We start with a nanobody lying against a helix and the N-terminal stretch of its target, a secreted protein or possibly one domain of it. The structures and binding effects we will follow all come from computation, not from measurement.

Here is the target: MPRNLCLIRPCLGLTTRIECEIRPLAGENGLWTLLCAAGMAGAQPTAIKAQGPFYGPFVAEGVLEAIADCLAQQGYVVADDPPIWQLHLQAELRRINGERTRNLGDFQFHPEP

And here is the starting design: QVQLVESGGALVQPGGSLRLSCAASGFTLSSYATRWYRQAPGKEREWVAGMFRRSRITSYEDSVKGRFTISRDDARNTVYLQMNSLKPEDTAVYYCNVGDDGEYWGQGTQVTVSS

The two are predicted to dock like this:
């Protein structure tokens, strides 16, 4: 199961929210991505970003740790409530996987025995 | 020289609690990310909980969030998994995993949740 993290920062009746997931990329190639959504709680995310590809989940985990440390310095704390943007992150993962498939198809690297 | 030893696994009734321990020797736990994994029979090993090395941020798999708590005692060089409200689906061998590349594994400790 991929690792996930939800962070919030309450401010004057408004709450900013960041949700991150570490997910494997399609193709069973040992590559992983870190997906993050940001926005206001109770709304759709206003930003979605992906980082990677990474070789293995532990590299992505180290990147997530650095992001979480930075956000903690800005006043973010771990959220108690369940993720609210999982479908948005799933859609971004599908977009990335589709783009990678088209790009690999254009530059096929299938070594012939 | 480098060793991780899990303990605390037991047979427990549904709704019960257990505390797992993972004692490290030969290195300092607080220098590395720490994690708990579990593996039920016939299933792949799955990540359960993690603690970043700066012990301020912890993270949990959705099915255990609110029920399980990872913690670390730097003086004892030990990481813990407090498991509350245990369910039959929590039955597994639990492993601690340490290292920025996940290179160190313990031997595992069996947790069985059954009437």
């Amino acid at each position: 199961m991929p690792r996930n993290l939800c962070l919030i920062r309450p401010c004057l009746g408004l709450t900013t929210r960041i949700e991150c997931e570490i997910r494997p990329l399609a193709g069973e190639n040992g590559l992983w991505t870190l997906l993050c959504a940001a926005g206001m709680a109770g709304a759709q995310p206003t930003a979605i970003k992906a980082q990677g590809p990474f070789y293995g989940p532990f590299v992505a985990e180290g990147v997530l740790e650095a992001i979480a440390d930075c956000l903690a310095q800005q006043g973010y704390v771990v959220a108690d409530d369940p993720p609210i943007w999982q479908l948005h992150l799933q859609a971004e993962l599908r977009r990335i996987n589709g783009e990678r498939t088209r790009n690999l198809g254009d530059f096929q690297f299938h070594p012939e025995p | 020289q480098v060793q991780l030893v899990e303990s605390g696994g037991a047979l427990v009734q549904p709704g019960g609690s257990l505390r797992l321990s993972c004692a490290a020797s030969g290195f300092t736990l607080s220098s590395y990310a720490t994690r708990w994994y579990r593996q039920a029979p016939g299933k792949e090993r799955e990540w359960v909980a993690g603690m970043f090395r700066r012990s301020r941020i912890t993270s949990y798999e959705d099915s255990v969030k609110g029920r399980f708590t990872i913690s670390r005692d730097d003086a004892r060089n030990t990481v813990y998994l407090q498991m509350n409200s245990l369910k039959p689906e929590d039955t597994a061998v639990y492993y601690c995993n340490v290292g920025d590349d996940g290179e160190y594994w313990g031997q595992g400790t069996q947790v069985t949740v059954s009437s």

Numbering runs sequentially along each chain, not by an antibody scheme. Three binder arginines meet an acidic stripe on the target's helix: R35 in CDR1 pairs with E61, while R53 and R54 in CDR2 pair with E65 and D69. Beside them, the binder's F52 rests against target L5, L64, E65 and A68, and its I57 against L5 and V78. Framework residue W47 lies on the target's R3, and binder S59 hydrogen-bonds to the backbone of target N4.

The first design carries A33R, in CDR1, where the alanine has no lasting contact with the target. Introduced into the starting design, A33R produces a predicted gain in binding. The arginine lies against the target's E61 and E65 and forms salt bridges with both. Reaching surface that alanine leaves unused probably helps, though this does not show that the charge is essential. We keep R33, and this becomes our working design, the one that new mutations are made in and compared with.

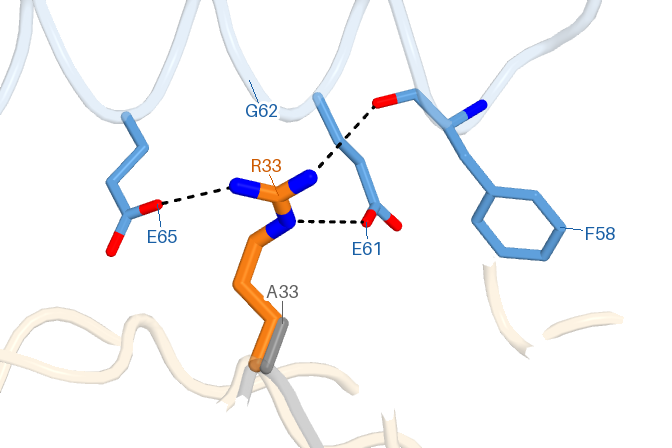
A33R is shown with the old side chain in gray, the new one in orange, and target F58, E61, G62 and E65 in blue. Dashes in these pictures mark polar contacts in a single prediction; the text goes by what most predictions agree on, which may be fewer bonds.

Next come three CDR2 mutations together: F52H, R53H and I57W. F52 sits against target L64, E65 and A68, R53 holds E65 through a salt bridge and a backbone hydrogen bond, and I57 touches L5 and V78. Following these mutations, the target is expected to be bound far worse. No reliable pose emerges. Lost hydrophobic surface, lost charge and added bulk are all plausible causes, and we cannot separate them.

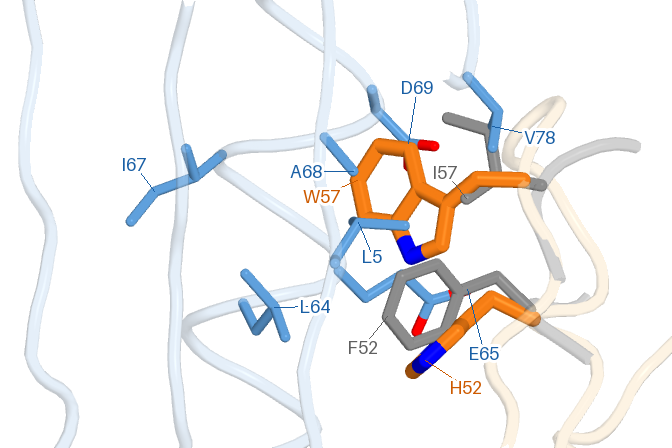
I57W and F52H are laid onto the earlier design's pose, near target L5, L64, E65, A68 and V78.

Now to CDR3 and D101E, where the aspartate only grazes the target's F58. Predicted binding with D101E holds. The glutamate grazes F58 too, so one more methylene at the rim of the interface seems to matter little. The working design keeps D101.

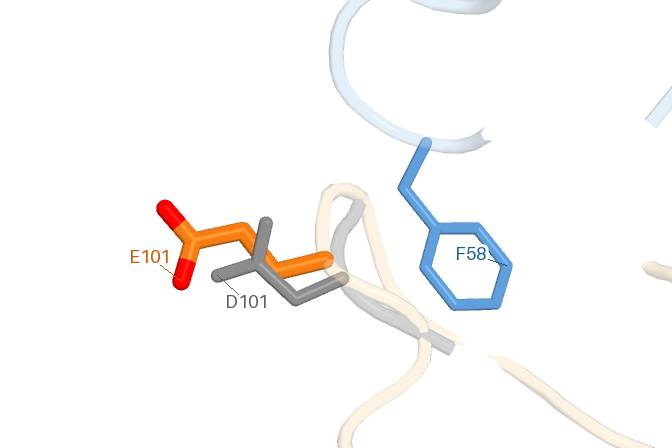
D101E is shown beside target F58.

Take R33L, I57V and S59G together. R33 bridges to target E61 and E65, I57 rests on L5 and V78, and S59 just brushes N4. In the working design, these mutations produce a computed loss in binding. Leucine touches only E61, valine only V78, and glycine nothing steadily, although binder Y37 picks up target F58. Thinner contact across the three sites may be the cause, but no one mutation can take the blame.

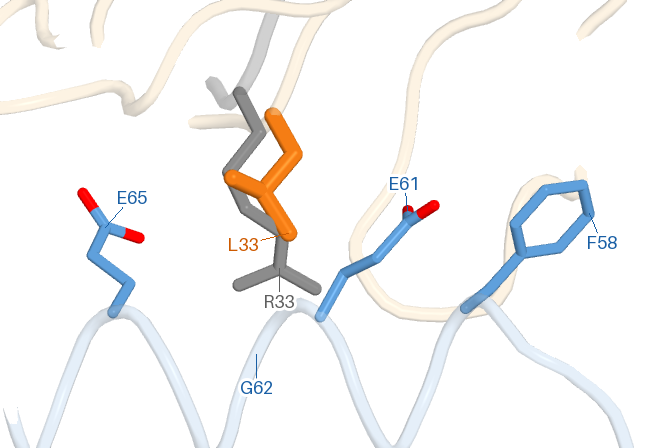
R33L is shown with target F58, E61, G62 and E65.

What about R35I? This binder arginine lies against the target's F58 and E61 and makes a salt bridge with the latter. After R35I, the target is predicted to be bound far more weakly than by the working design. The nanobody cannot be placed with confidence. Presumably a short, branched hydrocarbon supplies neither the reach nor the charge that E61 calls for.

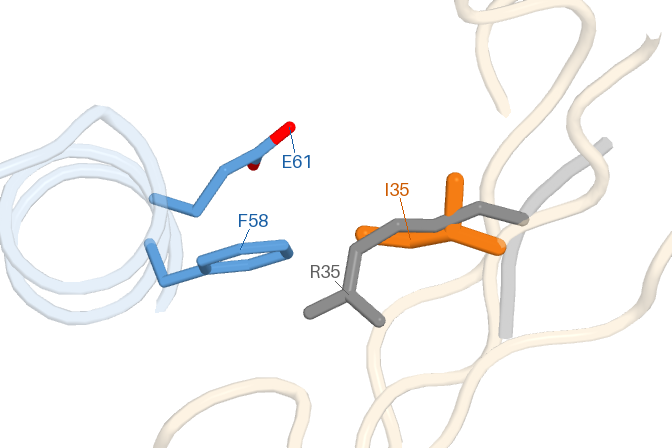
R35I is shown with target F58 and E61.

Another design combines R33M, R54E and D101G. R33 pairs with target E61 and E65, R54 pairs with D69, and D101 skims F58. Modelled binding with this set worsens. Methionine still lies against both glutamates, without the salt bridges, while E54 leaves D69 and only brushes E65, and G101 still skims F58. A likely reading is that removing two positive charges and putting an acid near this acidic helix is unfavorable overall.

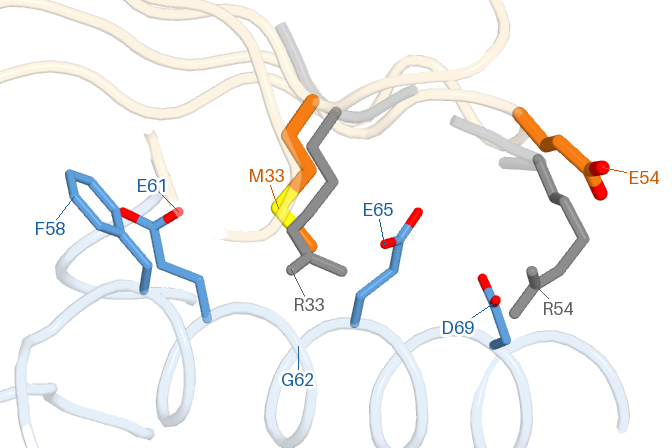
R33M and R54E are shown with target F58, E61, G62, E65 and D69.

We return to the arginine that covers target F58 and pairs with E61, this time with R35P. Introduced into the working design, it produces a large predicted loss in binding, and there is no trustworthy pose. Proline may strain the backbone, but since isoleucine also fares badly, the simpler inference is that the arginine itself is missed.

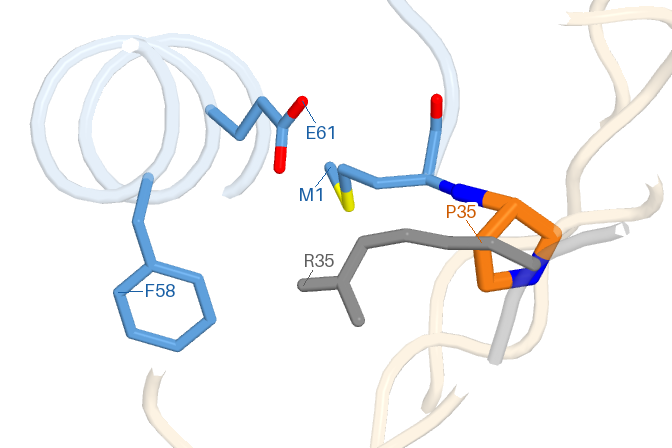
R35P is shown with target M1, F58 and E61.

Now make the same substitution two residues earlier, R33P, replacing the arginine that bridges to target E61 and E65. Following R33P, the target is expected to be bound about as well as by the working design. Proline gives up both salt bridges and settles against the target's M1. That contact may compensate, and it suggests that the bridges are dispensable in this setting. With no gain, we stay with R33.

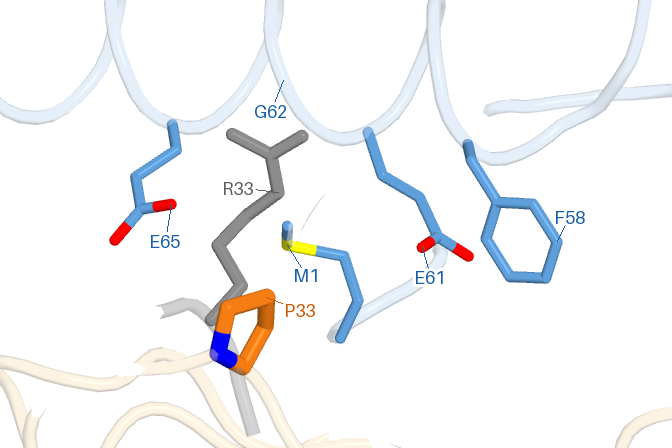
R33P is shown with target M1, F58, E61, G62 and E65.

In CDR2, F52R replaces the ring that rests on target L64, E65 and A68. Computed binding with F52R worsens sharply, and the complex has no dependable arrangement. Although E65 is close by, this spot is largely nonpolar, and burying a charge there is probably costly.

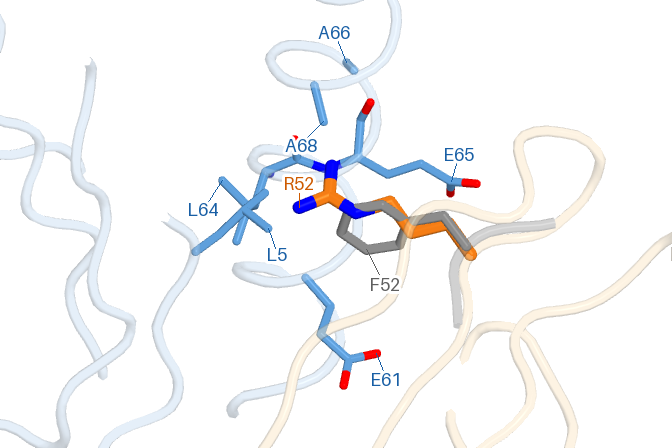
F52R is laid onto the earlier design's pose, near target L5, E61, L64, E65 and A68.

Then we have R33I with D100N and D101E. R33 pairs with target E61 and E65, and both CDR3 aspartates lightly touch F58. Together, the mutations produce no net change in predicted binding. Isoleucine lies against both glutamates, N100 grazes F58 and V59, E101 grazes F58, and binder S55 gains a hydrogen bond to target D69. The retained packing and new bond may offset the lost salt bridges. None of the three is carried forward.

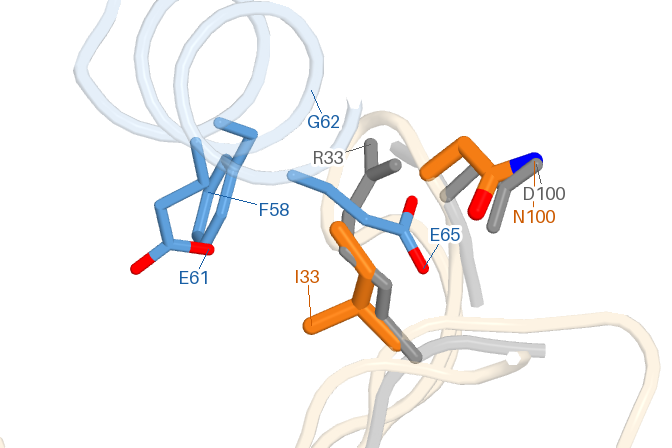
R33I and D100N are shown with target F58, E61, G62 and E65.

Consider F52M, again at the phenylalanine lying on target L64, E65 and A68. Following F52M, the target is predicted to be bound better than by the working design. Methionine keeps A68 and now touches the target's M1 and P2. Elsewhere, binder M51 gains a backbone-to-backbone hydrogen bond with target M1, and binder S59 settles against N4, while R33 loses its salt bridge to E61. A flexible side chain that is still hydrophobic seems to let the target's N-terminus tuck in. The working design now carries A33R and F52M.

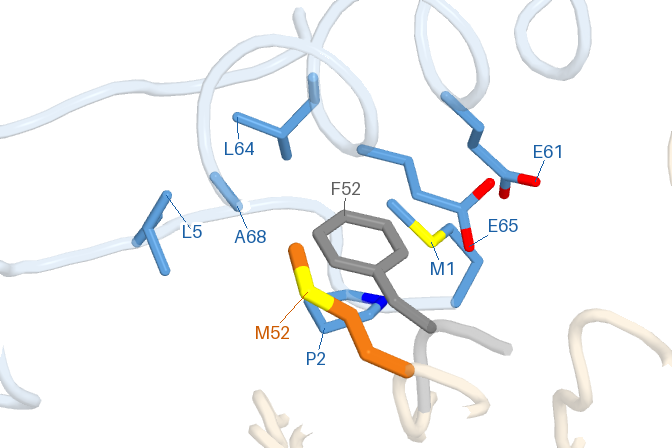
F52M is shown with target M1, P2, L5, L64, E65 and A68.

On that background comes I57L, at the isoleucine touching target L5 and V78. Modelled binding with I57L worsens. Leucine keeps V78 but trades L5 for L7 and A68. Binder M52 and R53 gain contact with E65, and S59 moves its hydrogen bond from the backbone of R3 to that of N4. Binder T34 and M51 both lose their backbone bonds to target M1, so the change in branching appears to loosen the hold on the N-terminus.

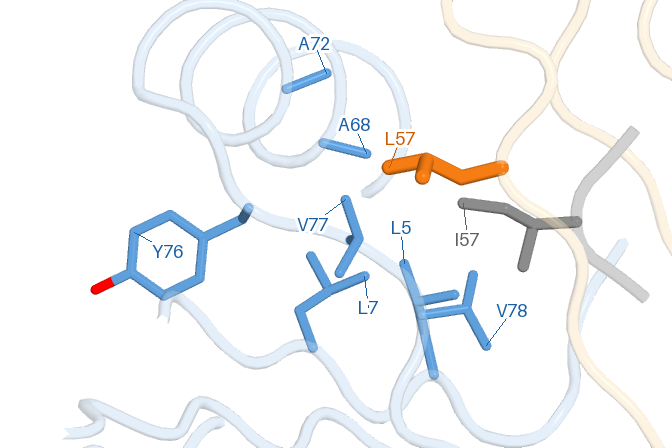
I57L is shown with target L5, L7, A68 and V78 among its neighbors.

The next design has R54W, S59G and N97G. R54 pairs with target D69, S59 lies against P2 and N4 and bonds to the backbone of R3, and N97 in CDR3 skims F58. Placed in the working design, the three produce a large computed loss in binding. No credible pose remains to inspect. Giving up a salt bridge and a hydrogen bond while adding two flexible glycines could explain it, but their shares are unknown.

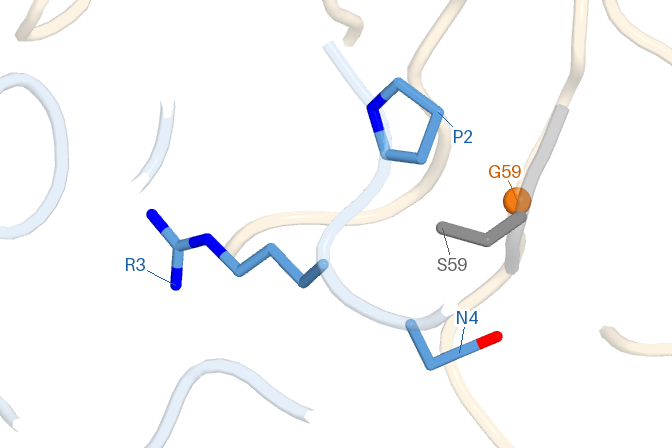
S59G is laid onto the earlier design's pose, beside target P2, R3 and N4.

Here is R33I on its own. In the present working design, R33 touches target M1 and E61 and pairs with E65. After R33I, the target is expected to be bound less well. Isoleucine contacts E61 and E65, and binder M52 and R53 gain contacts with E65. However, binder R35 and M51 lose theirs with M1, and S59 stops packing against N4. The same mutation is tolerated alongside F52 and two CDR3 changes, so context seems to matter: with M52 present, arginine may help seat the N-terminus.

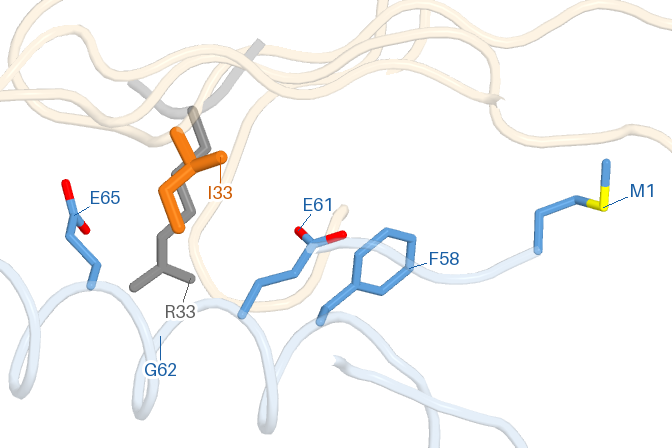
R33I is shown with target M1, F58, E61, G62 and E65.

R33T replaces that same arginine, with its contacts to target M1, E61 and E65. Predicted binding with R33T worsens greatly, and the pose becomes uncertain. Threonine may be too short to link the helix and the N-terminus, though we have no contacts to explain why it fares so much worse than isoleucine.

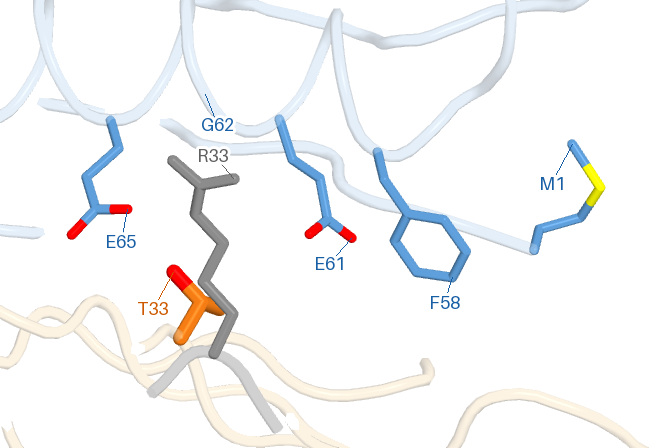
R33T is shown with target M1, F58, E61, G62 and E65.

One step along CDR1 is T34N, at a threonine whose backbone hydrogen-bonds to the backbone of target M1. Introduced into the working design, T34N produces a modelled loss in binding. The asparagine has no stable contact, and the pose shifts. Binder R33 regains its bridge to E61, and M52 and R53 gain contacts with E65, but R33 and R35 let go of M1, and W47 of P2. The threonine side chain probably helps position the backbone that meets the target.

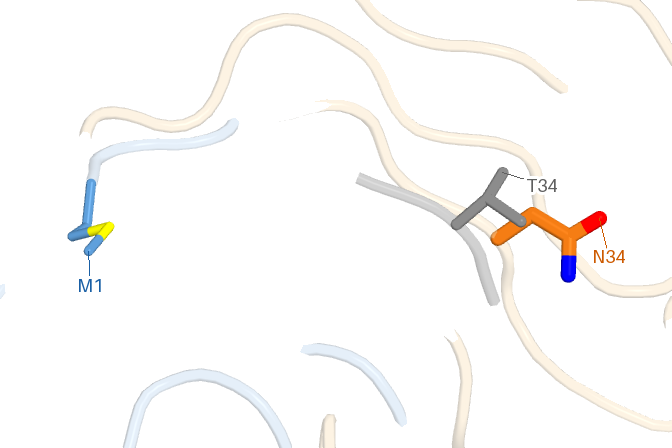
T34N is shown beside target M1.

Now combine S59D, D100N and D101E. S59 rests on target P2 and N4 and bonds to the backbone of R3, while the two aspartates brush F58. Following these mutations, the target is predicted to be bound about as well as before. D59 keeps the serine's contacts and adds hydrogen bonds to the backbone and side chain of N4, and the CDR3 pair remains marginal. The extra bonds bring no evident benefit, perhaps because stripping water from a carboxylate has a price. The working design is unchanged.

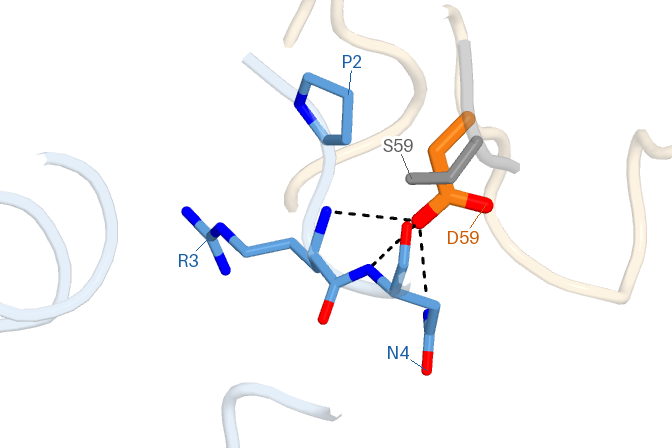
S59D is shown with target P2, R3 and N4.

S59D also comes in combination with R54K and S55R. Beforehand, R54 pairs with target D69, S55 has no steady contact, and S59 engages P2, R3 and N4. Computed binding with this trio improves. K54 only grazes D69, while R55 takes over the salt bridge and lies against target A72. D59 again adds its bonds to N4. Binder R35 loses contact with M1 and comes near the like charge of target R3. Since the previous design with S59D shows no gain, the relocated arginine is a plausible contributor, but no design isolates it. We keep all three.

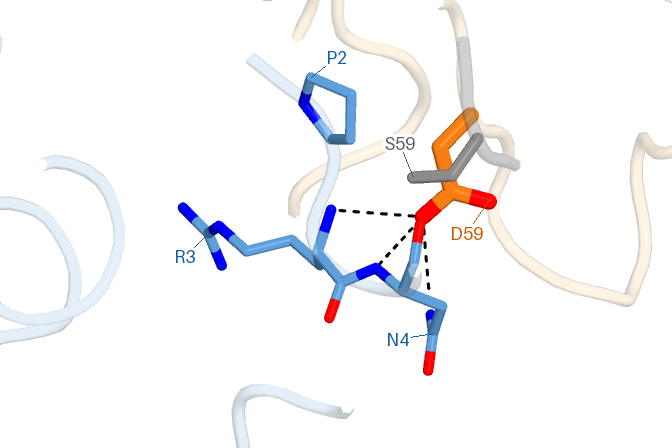
S59D is shown in this design with target P2, R3 and N4.

That gives us the best design overall, carrying A33R, F52M, R54K, S55R and S59D. It is predicted to bind far better than the starting design, and its interface is modelled with confidence.

Here is its sequence: QVQLVESGGALVQPGGSLRLSCAASGFTLSSYRTRWYRQAPGKEREWVAGMMRKRRITDYEDSVKGRFTISRDDARNTVYLQMNSLKPEDTAVYYCNVGDDGEYWGQGTQVTVSS

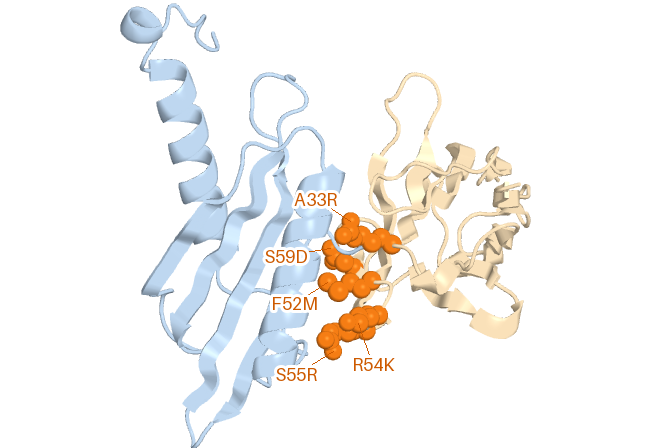
The whole final complex is shown with the target in pale blue, the binder in pale orange, and the side chains that differ from the start as orange spheres.

So what does this target want from a binder? The predictions favor long, positive side chains along its acidic helix: R35 for target E61, R33 and R53 for E65, and an arginine for D69, at position 55 in the best design. Both replacements of R35 are very costly, whereas position 33 accepts some substitutes alongside F52 but prefers arginine alongside M52.

They also favor a hold on the target's N-terminus. That means a flexible, hydrophobic methionine at binder position 52, the backbones of T34 and M51 bonded to target M1, framework Y37 and W47 at R3, and a small hydrogen-bonding residue, serine or aspartate, at 59. Isoleucine at 57 suits the nonpolar patch of target L5 and V78.

The things to avoid, on these predictions, are a positive charge at 52 and even modest changes at 34 or 57 that dislodge the target's M1. An acid facing the helix and glycine at 59 are also suspect, though they appear only in combinations. Conservative changes at binder positions 100 and 101 seem to offer little, because CDR1 and CDR2 carry most of this interface.